A nanobody against cytochrome b5

The surface this nanobody covers on cytochrome b5, from Schizophora flies, combines hydrophobic side chains on short helices with neighbouring loops and several charged residues. All structures and binding outcomes here are predicted by computer, and none is measured.

Target sequence: MSKEISLAEVKKHNKSEDLWVVIEDKVYDLTKFLHEHPGGEDSLISVAGRNGTREFVDVGHSQEAREIMKKFLIGNLAASDIKKPSVGGGK

Starting nanobody: DVQLVESGGGLVQPGGSLRLSCAASGRTFSISLMGWFRQAPGKEREFVVAISRAGVTFDAVSLEGRFTISRDNAKNTVYLQINSLRPEDTAVYYCASTNPVDLDTLLRPEGYDYWGQGTLVTVSS

Predicted structure:
């Protein structure tokens, strides 16, 4: 997957029936995954349409979970958007 | 609650093929992901393949694509097609399901809430 996707485009996909998330500068379409288990991966749902890298890393997901995520990969975050701070906790 | 019933096991020759079925009954729409595990004598139960309700598949790389899962949601049934059977495929094959799905345990038995009784596949050596 080598398509570049802007953060502005990701933000349009912020609903349970159309849900994209940025994790570690990659864009994932989690729509089919979240529809089937609405109670799962709550940390990822909270970042729908946004950069959720910190939240994903803070959970401490296994290497197995990371390999599973590749099934949902749709592209890379556009280079101009990589420099933005991630959304997250305290200052 | 969900009941899972496997069928289709038996004795087969090396190089043969076998199709297992797993019929789910009970709370039909509560099943989100169905998986197949196997347990050889003296070994731990190991992941083979899984399929989500939407048809996304997850398979063990070590099995080299010889195991194919499919799903018929109208019949609440999943199928496991096993090709190019080898003696090391001899095991009890279990159907399992989970809802909700947990990424960190998807490939492990601990991630599944409901289990069938198993069906024995024996591949002659």
């Amino acid at each position: 997957m080598s398509k570049e996707i802007s953060l502005a485009e990701v933000k349009k996909h912020n609903k349970s029936e159309d849900l994209w998330v940025v994790i570690e500068d990659k864009v994932y379409d989690l729509t089919k995954f979240l529809h089937e288990h609405p109670g799962g991966e709550d940390s990822l749902i909270s970042v729908a349409g946004r950069n959720g890298t910190r939240e994903f890393v803070d959970v401490g997901h296994s290497q197995e979970a990371r390999e599973i995520m590749k099934k949902f990969l749709i592209g890379n975050l556009a280079a101009s958007d990589i420099k933005k701070p991630s959304v997250g906790g305290g200052k | 609650d969900v009941q899972l019933v496997e069928s289709g096991g038996g004795l087969v020759q090396p190089g043969g093929s076998l199709r297992l079925s797993c019929a789910a009954s009970g709370r039909t729409f509560s099943i989100s992901l169905m998986g197949w595990f196997r347990q050889a004598p003296g070994k731990e139960r190991e992941f083979v393949v899984a399929i989500s309700r939407a048809g996304v598949t997850f398979d063990a790389v070590s099995l080299e694509g010889r195991f194919t899962i499919s799903r018929d949601n109208a019949k609440n049934t999943v199928y496991l097609q096993i090709n190019s059977l080898r003696p090391e495929d001899t095991a009890v094959y279990y159907c399992a399901s989970t809802n909700p799905v947990d990424l960190d345990t998807l490939l492990r038995p601990e991630g599944y809430d409901y289990w069938g009784q198993g069906t024995l596949v024996t591949v002659s050596s």

Numbering is sequential along each chain and follows no antibody scheme. In the starting model, the binder's CDR2 loop meets target Lys32, Glu36, Ile68, Lys71 and Phe72. Its CDR3 loop sets Leu103 among target Phe33, Ala65, Ile68 and Met69. Each mutant is compared with the parent sequence, meaning the best design so far.

1. F58Y with D104L renders the binder less potent in predicted binding. In the parent sequence, Phe58 rests on target Ile68 and Lys71, while Asp104 hydrogen-bonds to target His61 and Ser62. A leucine side chain cannot make those bonds, a plausible cost, but the mutant has no reliable modelled position and the two mutations cannot be separated.

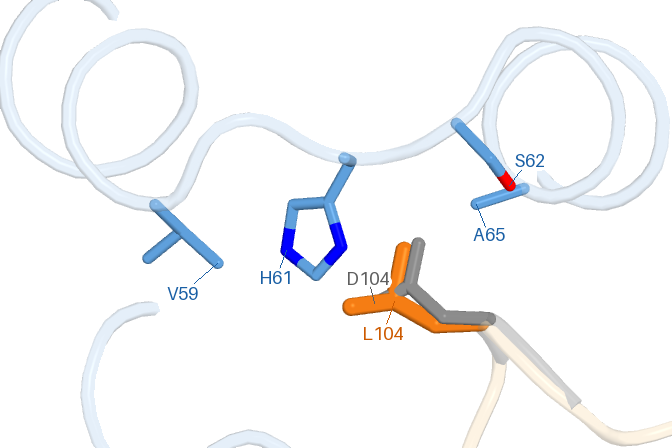
D104L overlaid on the parent pose, with the old side chain gray, the new one orange, and target Val59, His61, Ser62 and Ala65 blue. Only one of the repeated predictions is pictured each time, with dashes for its possible hydrogen bonds; the description keeps to bonds found in a majority of the models.

2. Consider D102L, which is predicted to worsen binding. Binder Asp102 has no stable target contact in this parent sequence, and the mutant cannot be placed with confidence, so the contacts leave the loss unexplained.

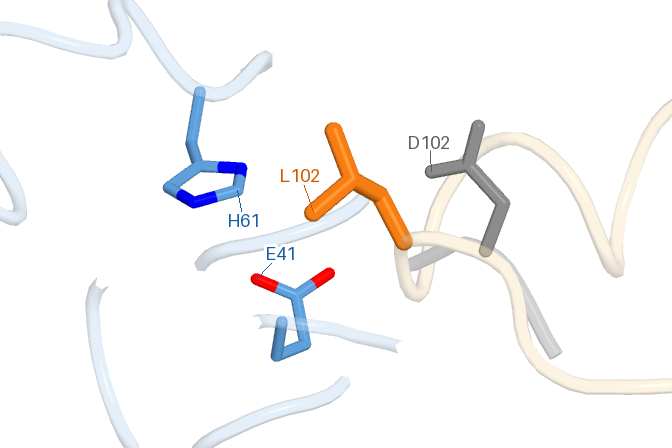
D102L overlaid on the parent pose, with target Glu41 and His61.

3. For D104N, L106N and R108A, the computed change in binding is a decrease. The binder gives up the charge beside target His61 and Ser62, a leucine against Ile68, and an arginine that grazes Glu64. No dependable pose emerges, and any of the three could be responsible.

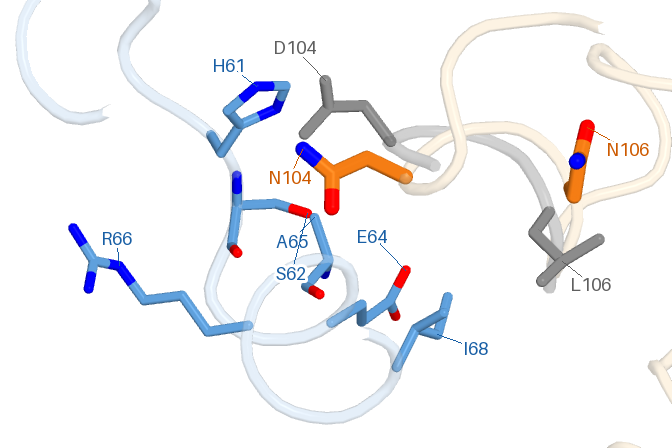
D104N and L106N overlaid on the parent pose, near target His61, Ser62 and Ile68.

4. The mutant with R53G and P100Y is predicted to perform better than the parent sequence, and replaces it. Binder position 53 loses its contacts with target Glu36. Where Pro100 touched target His37, Tyr100 lies over Gly39 and Gly40, whose exposed backbone may suit a flat ring. Binder Leu103 also gains a backbone hydrogen bond to target Glu41 and contact with His61, and binder Ile31 reaches target Pro38.

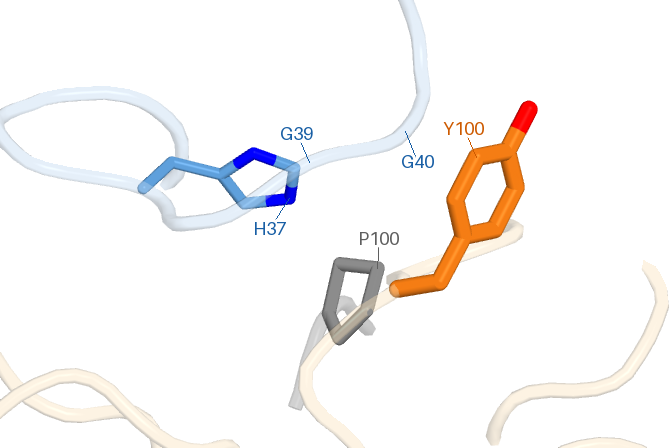
P100Y with target His37, Gly39 and Gly40.

5. With T57I and L107N, affinity is expected to fall sharply, and the binder's placement becomes uncertain. Binder Thr57 bonds to target Lys71 through its backbone, which isoleucine could also do. Replacing Leu107, which lies against target Glu64 and Ile68, with a polar residue seems the likelier cost.

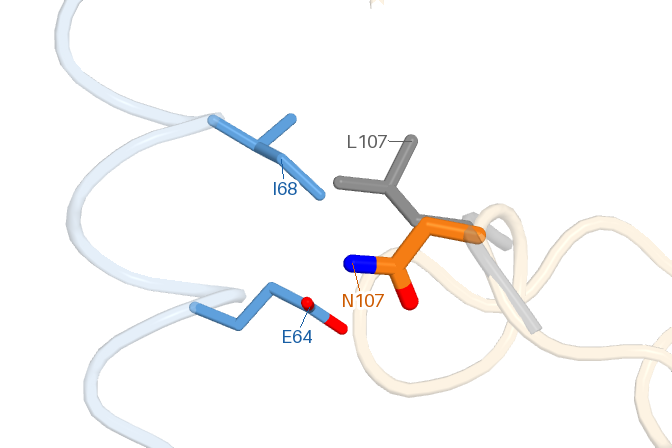
L107N overlaid on the parent pose, with target Glu64 and Ile68.

6. The binder bearing T105Y, L107K and D113A is predicted to engage the target far less tightly than the parent sequence. Its Thr105 and Asp113 had no lasting contacts, so suspicion falls on putting a charge beside target Ile68, though there is no trustworthy pose to confirm this.

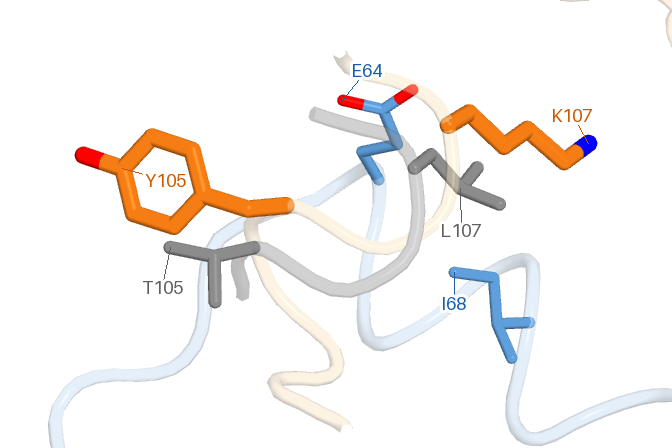
L107K and T105Y with target Glu64 and Ile68.

7. A54S leaves the binder's predicted potency about the same. Serine keeps alanine's contact with target Lys32 and adds a hydrogen bond to its backbone. Binder Leu106 gains target Phe33, while binder Ile31 loses Pro38. The new bond may merely replace one to water. The mutation is not carried forward.

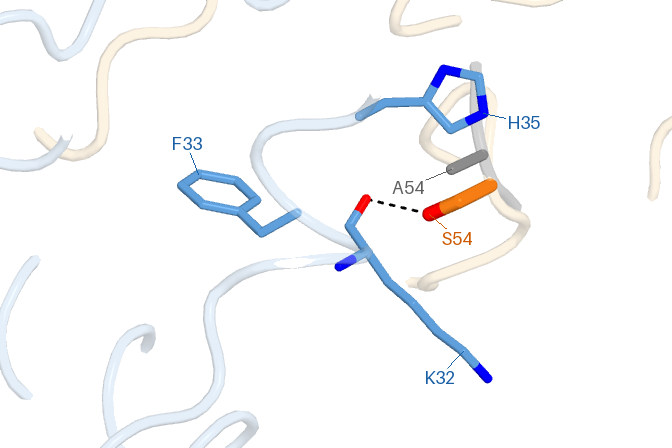
A54S with target Lys32, Phe33 and His35.

8. Consider Y100H, L103I and D104E, which together greatly worsen predicted binding and leave no clear pose. They alter the ring on the target's glycines, the branching of the leucine in its hydrophobic patch, and the reach of the acid at His61 and Ser62. These conservative mutations suggest that exact shape matters at one or more sites.

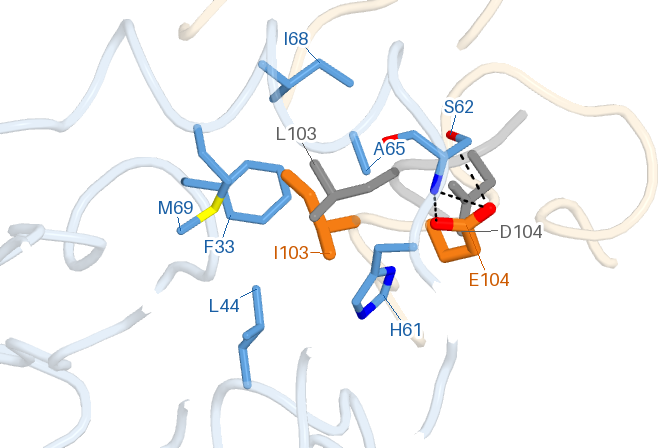
L103I and D104E with target Phe33, His61, Ser62, Ile68 and Met69.

9. For L106V, the computed change in binding is a large decrease. Binder Leu106 leans on target Ile68, and the shorter, beta-branched valine may fail to reach it or may distort CDR3. The modelled complex is too uncertain to say which.

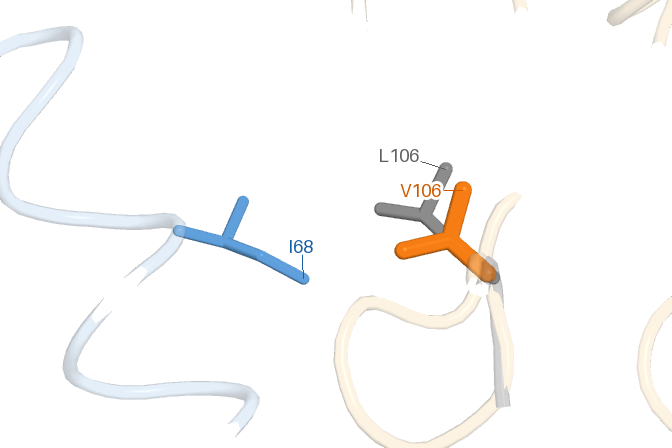
L106V overlaid on the parent pose, with target Ile68.

10. The mutant with N99G and L107G performs far worse than the parent sequence in the prediction, with no settled position on the target. Binder Asn99 only brushed target Pro38 and Gly39, whereas Leu107 covered Glu64 and Ile68. The glycines remove side-chain packing and may also loosen the loop.

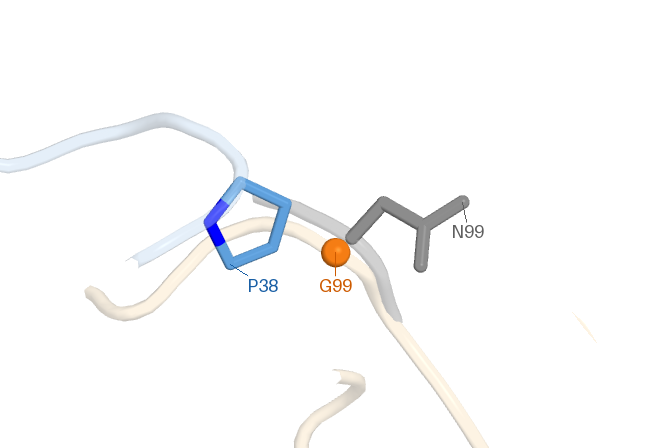
N99G overlaid on the parent pose, with target Pro38.

11. With Y100P, affinity is expected to drop steeply, and no convincing pose remains. This restores the binder's original proline while keeping Gly53, so R53G alone does not deliver the gain of mutant 4. Tyrosine's contact with target Gly39 and Gly40 appears important.

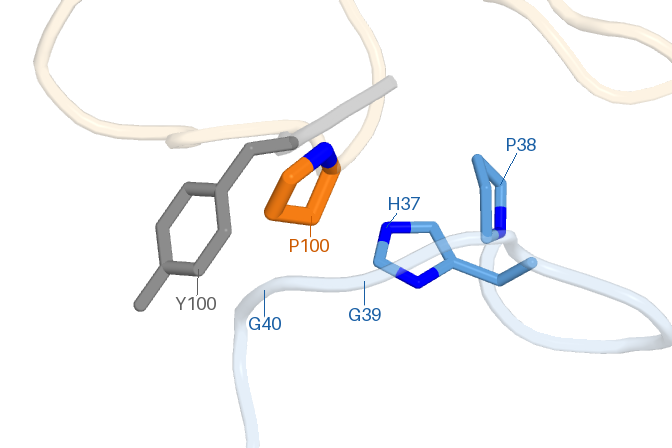
Y100P overlaid on the parent pose, with target His37 through Gly40.

12. The binder bearing A54S and L106M is modelled to engage about as tightly as the parent sequence, which stays. Its Ser54 touches target Glu36 as well as Lys32, and Met106 keeps target Ile68 while adding Phe33. A few contacts elsewhere shift or disappear. Methionine may preserve a reach that valine lacks.

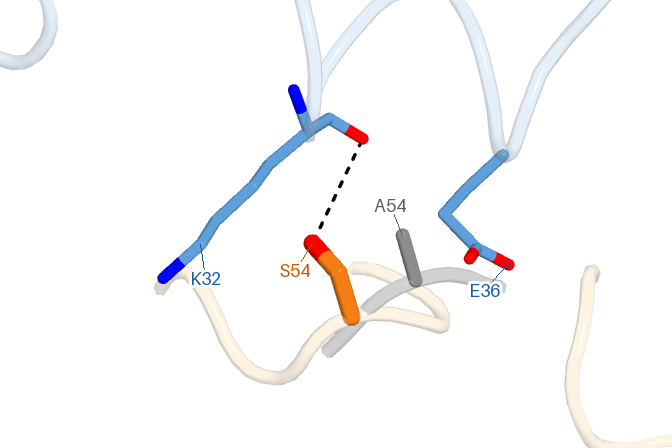
A54S with target Lys32 and Glu36.

13. L103F with R108Y renders the binder far less potent in predicted binding. Phenylalanine may be too bulky for Leu103's place among target Phe33, Ala65, Ile68 and Met69, and tyrosine cannot keep the salt bridge that Arg108 now makes with target Glu64. Without a reliable pose, either explanation stays open.

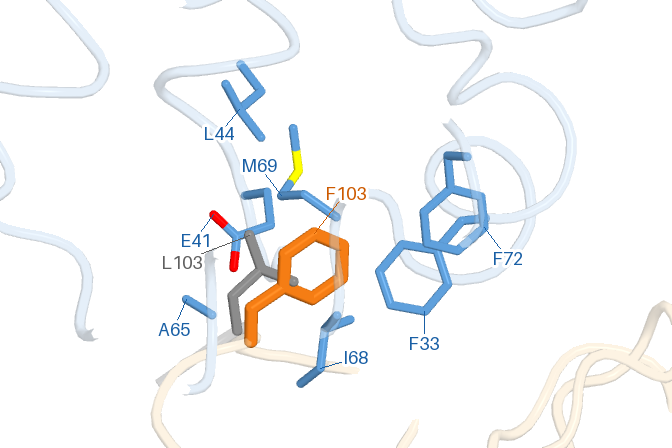
L103F with target Phe33, Ala65, Ile68 and Met69.

14. Consider S52L, A54S and R108H, which greatly improve predicted binding and give the new parent sequence. Binder Ser52 had no steady partner in the preceding design, but Leu52 reaches target Phe33, plausibly burying more hydrophobic surface. Ser54 bonds to the backbone of target Lys32, and His108 trades the salt bridge with target Glu64 for a hydrogen bond and packing. Since A54S alone changed little, the gain probably involves one or both of the other mutations.

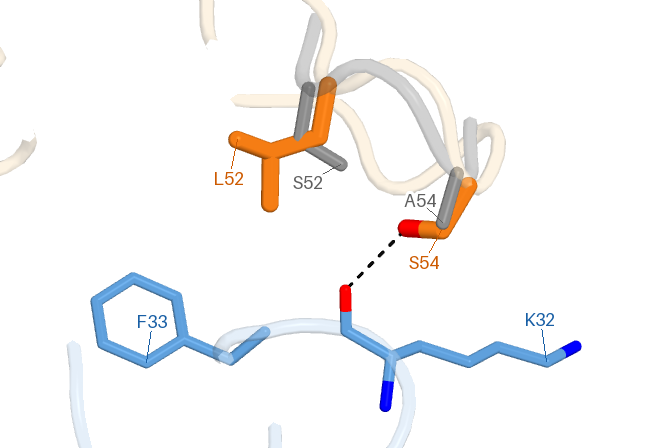
A54S and S52L with target Lys32 and Phe33.

15. For D102Y and L106Y, the computed change in binding is a large decrease, and the pose is unresolved. Removing binder Asp102 should ease repulsion from nearby target Glu41, but a bulky tyrosine may fit poorly there, or in Leu106's place against target Ile68.

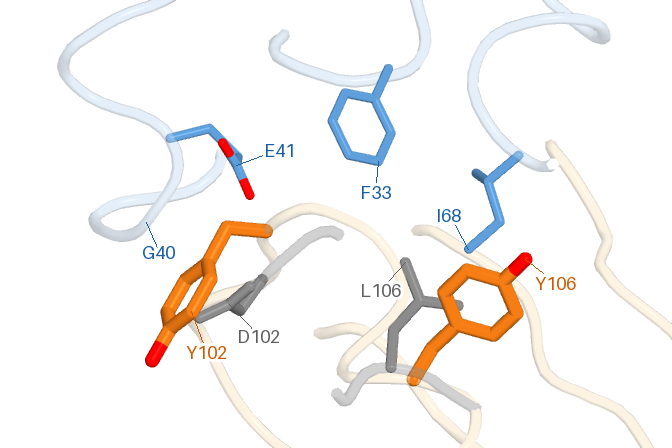
D102Y and L106Y overlaid on the parent pose, with target Phe33, Gly40, Glu41 and Ile68.

16. The D102L mutant is predicted to perform better than the parent sequence, and is carried forward. An acid close to target Glu41 becomes a leucine resting on Gly40 and Glu41, probably exchanging repulsion for packing, although binder Asp104 now lies near that glutamate. The same mutation was unfavorable in mutant 2, so its value appears to depend on the mutations adopted since.

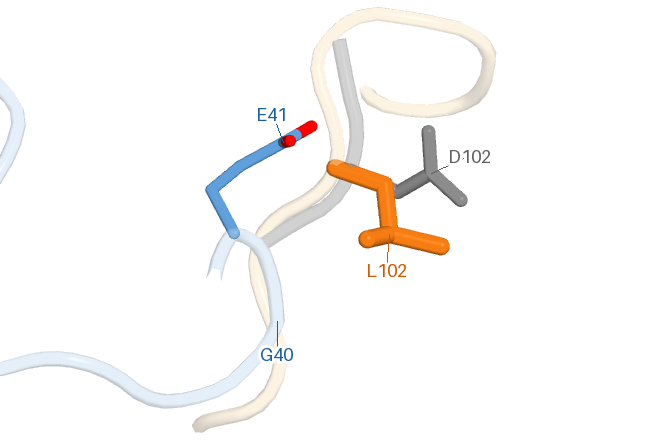
D102L with target Gly40 and Glu41.

17. With L52G, V56Q and L107T, affinity is expected to decrease greatly, and the binder finds no well-defined position. Its hydrophobic side chains are lost at target Phe33, at Lys32 and Phe72, and at Glu64 and Ile68, respectively. Their separate costs are unknown.

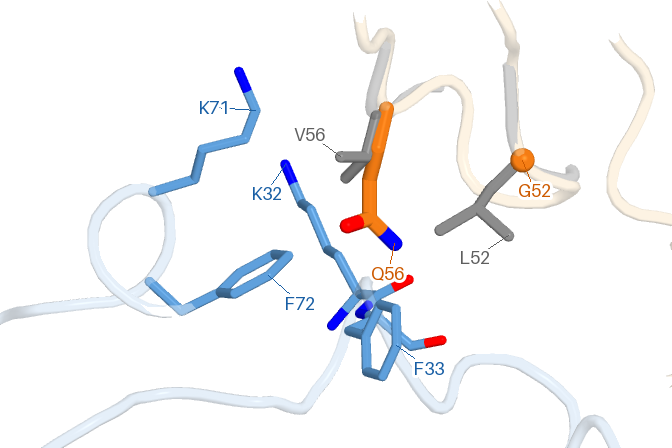
V56Q and L52G overlaid on the parent pose, with target Lys32, Phe33, Lys71 and Phe72.

18. The binder bearing F58L is predicted to engage far less tightly than the parent sequence. Its Phe58 spans target Phe33, Ile68, Lys71 and Phe72, whereas leucine keeps only Lys71. Binder Asn99 and Val101 also lose their backbone hydrogen bonds to target Gly39, suggesting that this CDR2 ring helps seat CDR3 as well.

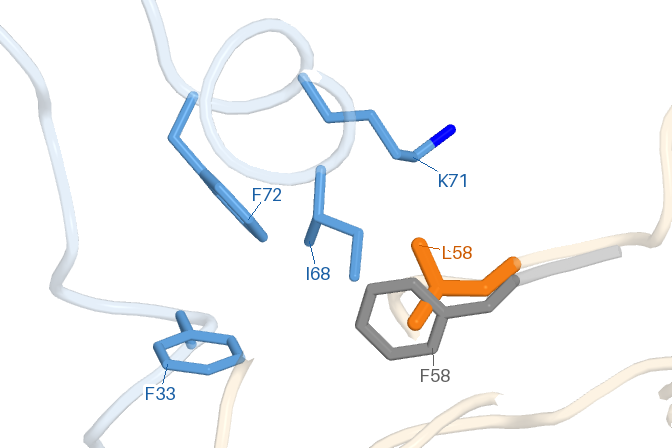
F58L with target Phe33, Ile68, Lys71 and Phe72.

The best design overall is mutant 16, carrying S52L, R53G, A54S, P100Y, D102L and R108H. Its interface is confidently modelled, and its predicted binding is far better than that of the starting nanobody.

Final sequence: DVQLVESGGGLVQPGGSLRLSCAASGRTFSISLMGWFRQAPGKEREFVVAILGSGVTFDAVSLEGRFTISRDNAKNTVYLQINSLRPEDTAVYYCASTNYVLLDTLLHPEGYDYWGQGTLVTVSS

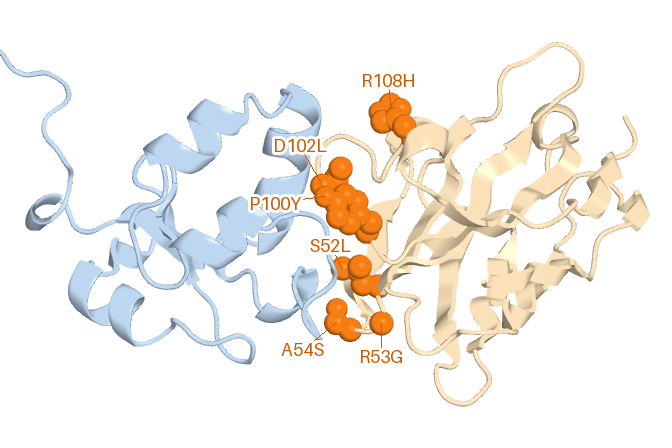
The final complex, with the target pale blue, the binder pale orange, and side chains that differ from the start as orange spheres.

The predictions favor a binder that covers target Phe33, Ile68 and their neighbours with well-fitted hydrophobic side chains: leucine at 103, phenylalanine at 58, and leucine or methionine at 106. Leucines at 52 and 107 appear to help too, though neither position is tested alone. Over the target loop from Gly39 to Glu41, they favor tyrosine at 100, backbone hydrogen bonds from CDR3 and, in the later background, leucine at 102. The favored design keeps polar partners for the polar sites, with Asp104 at target His61 and Ser62, and His108 at target Glu64. Binder position 54 accepts alanine or serine.

The clearest things to avoid are leucine at 58, valine at 106 and proline at 100. Every combination that alters Leu103, Asp104 or Leu107 also lowers predicted binding, so these residues are best kept.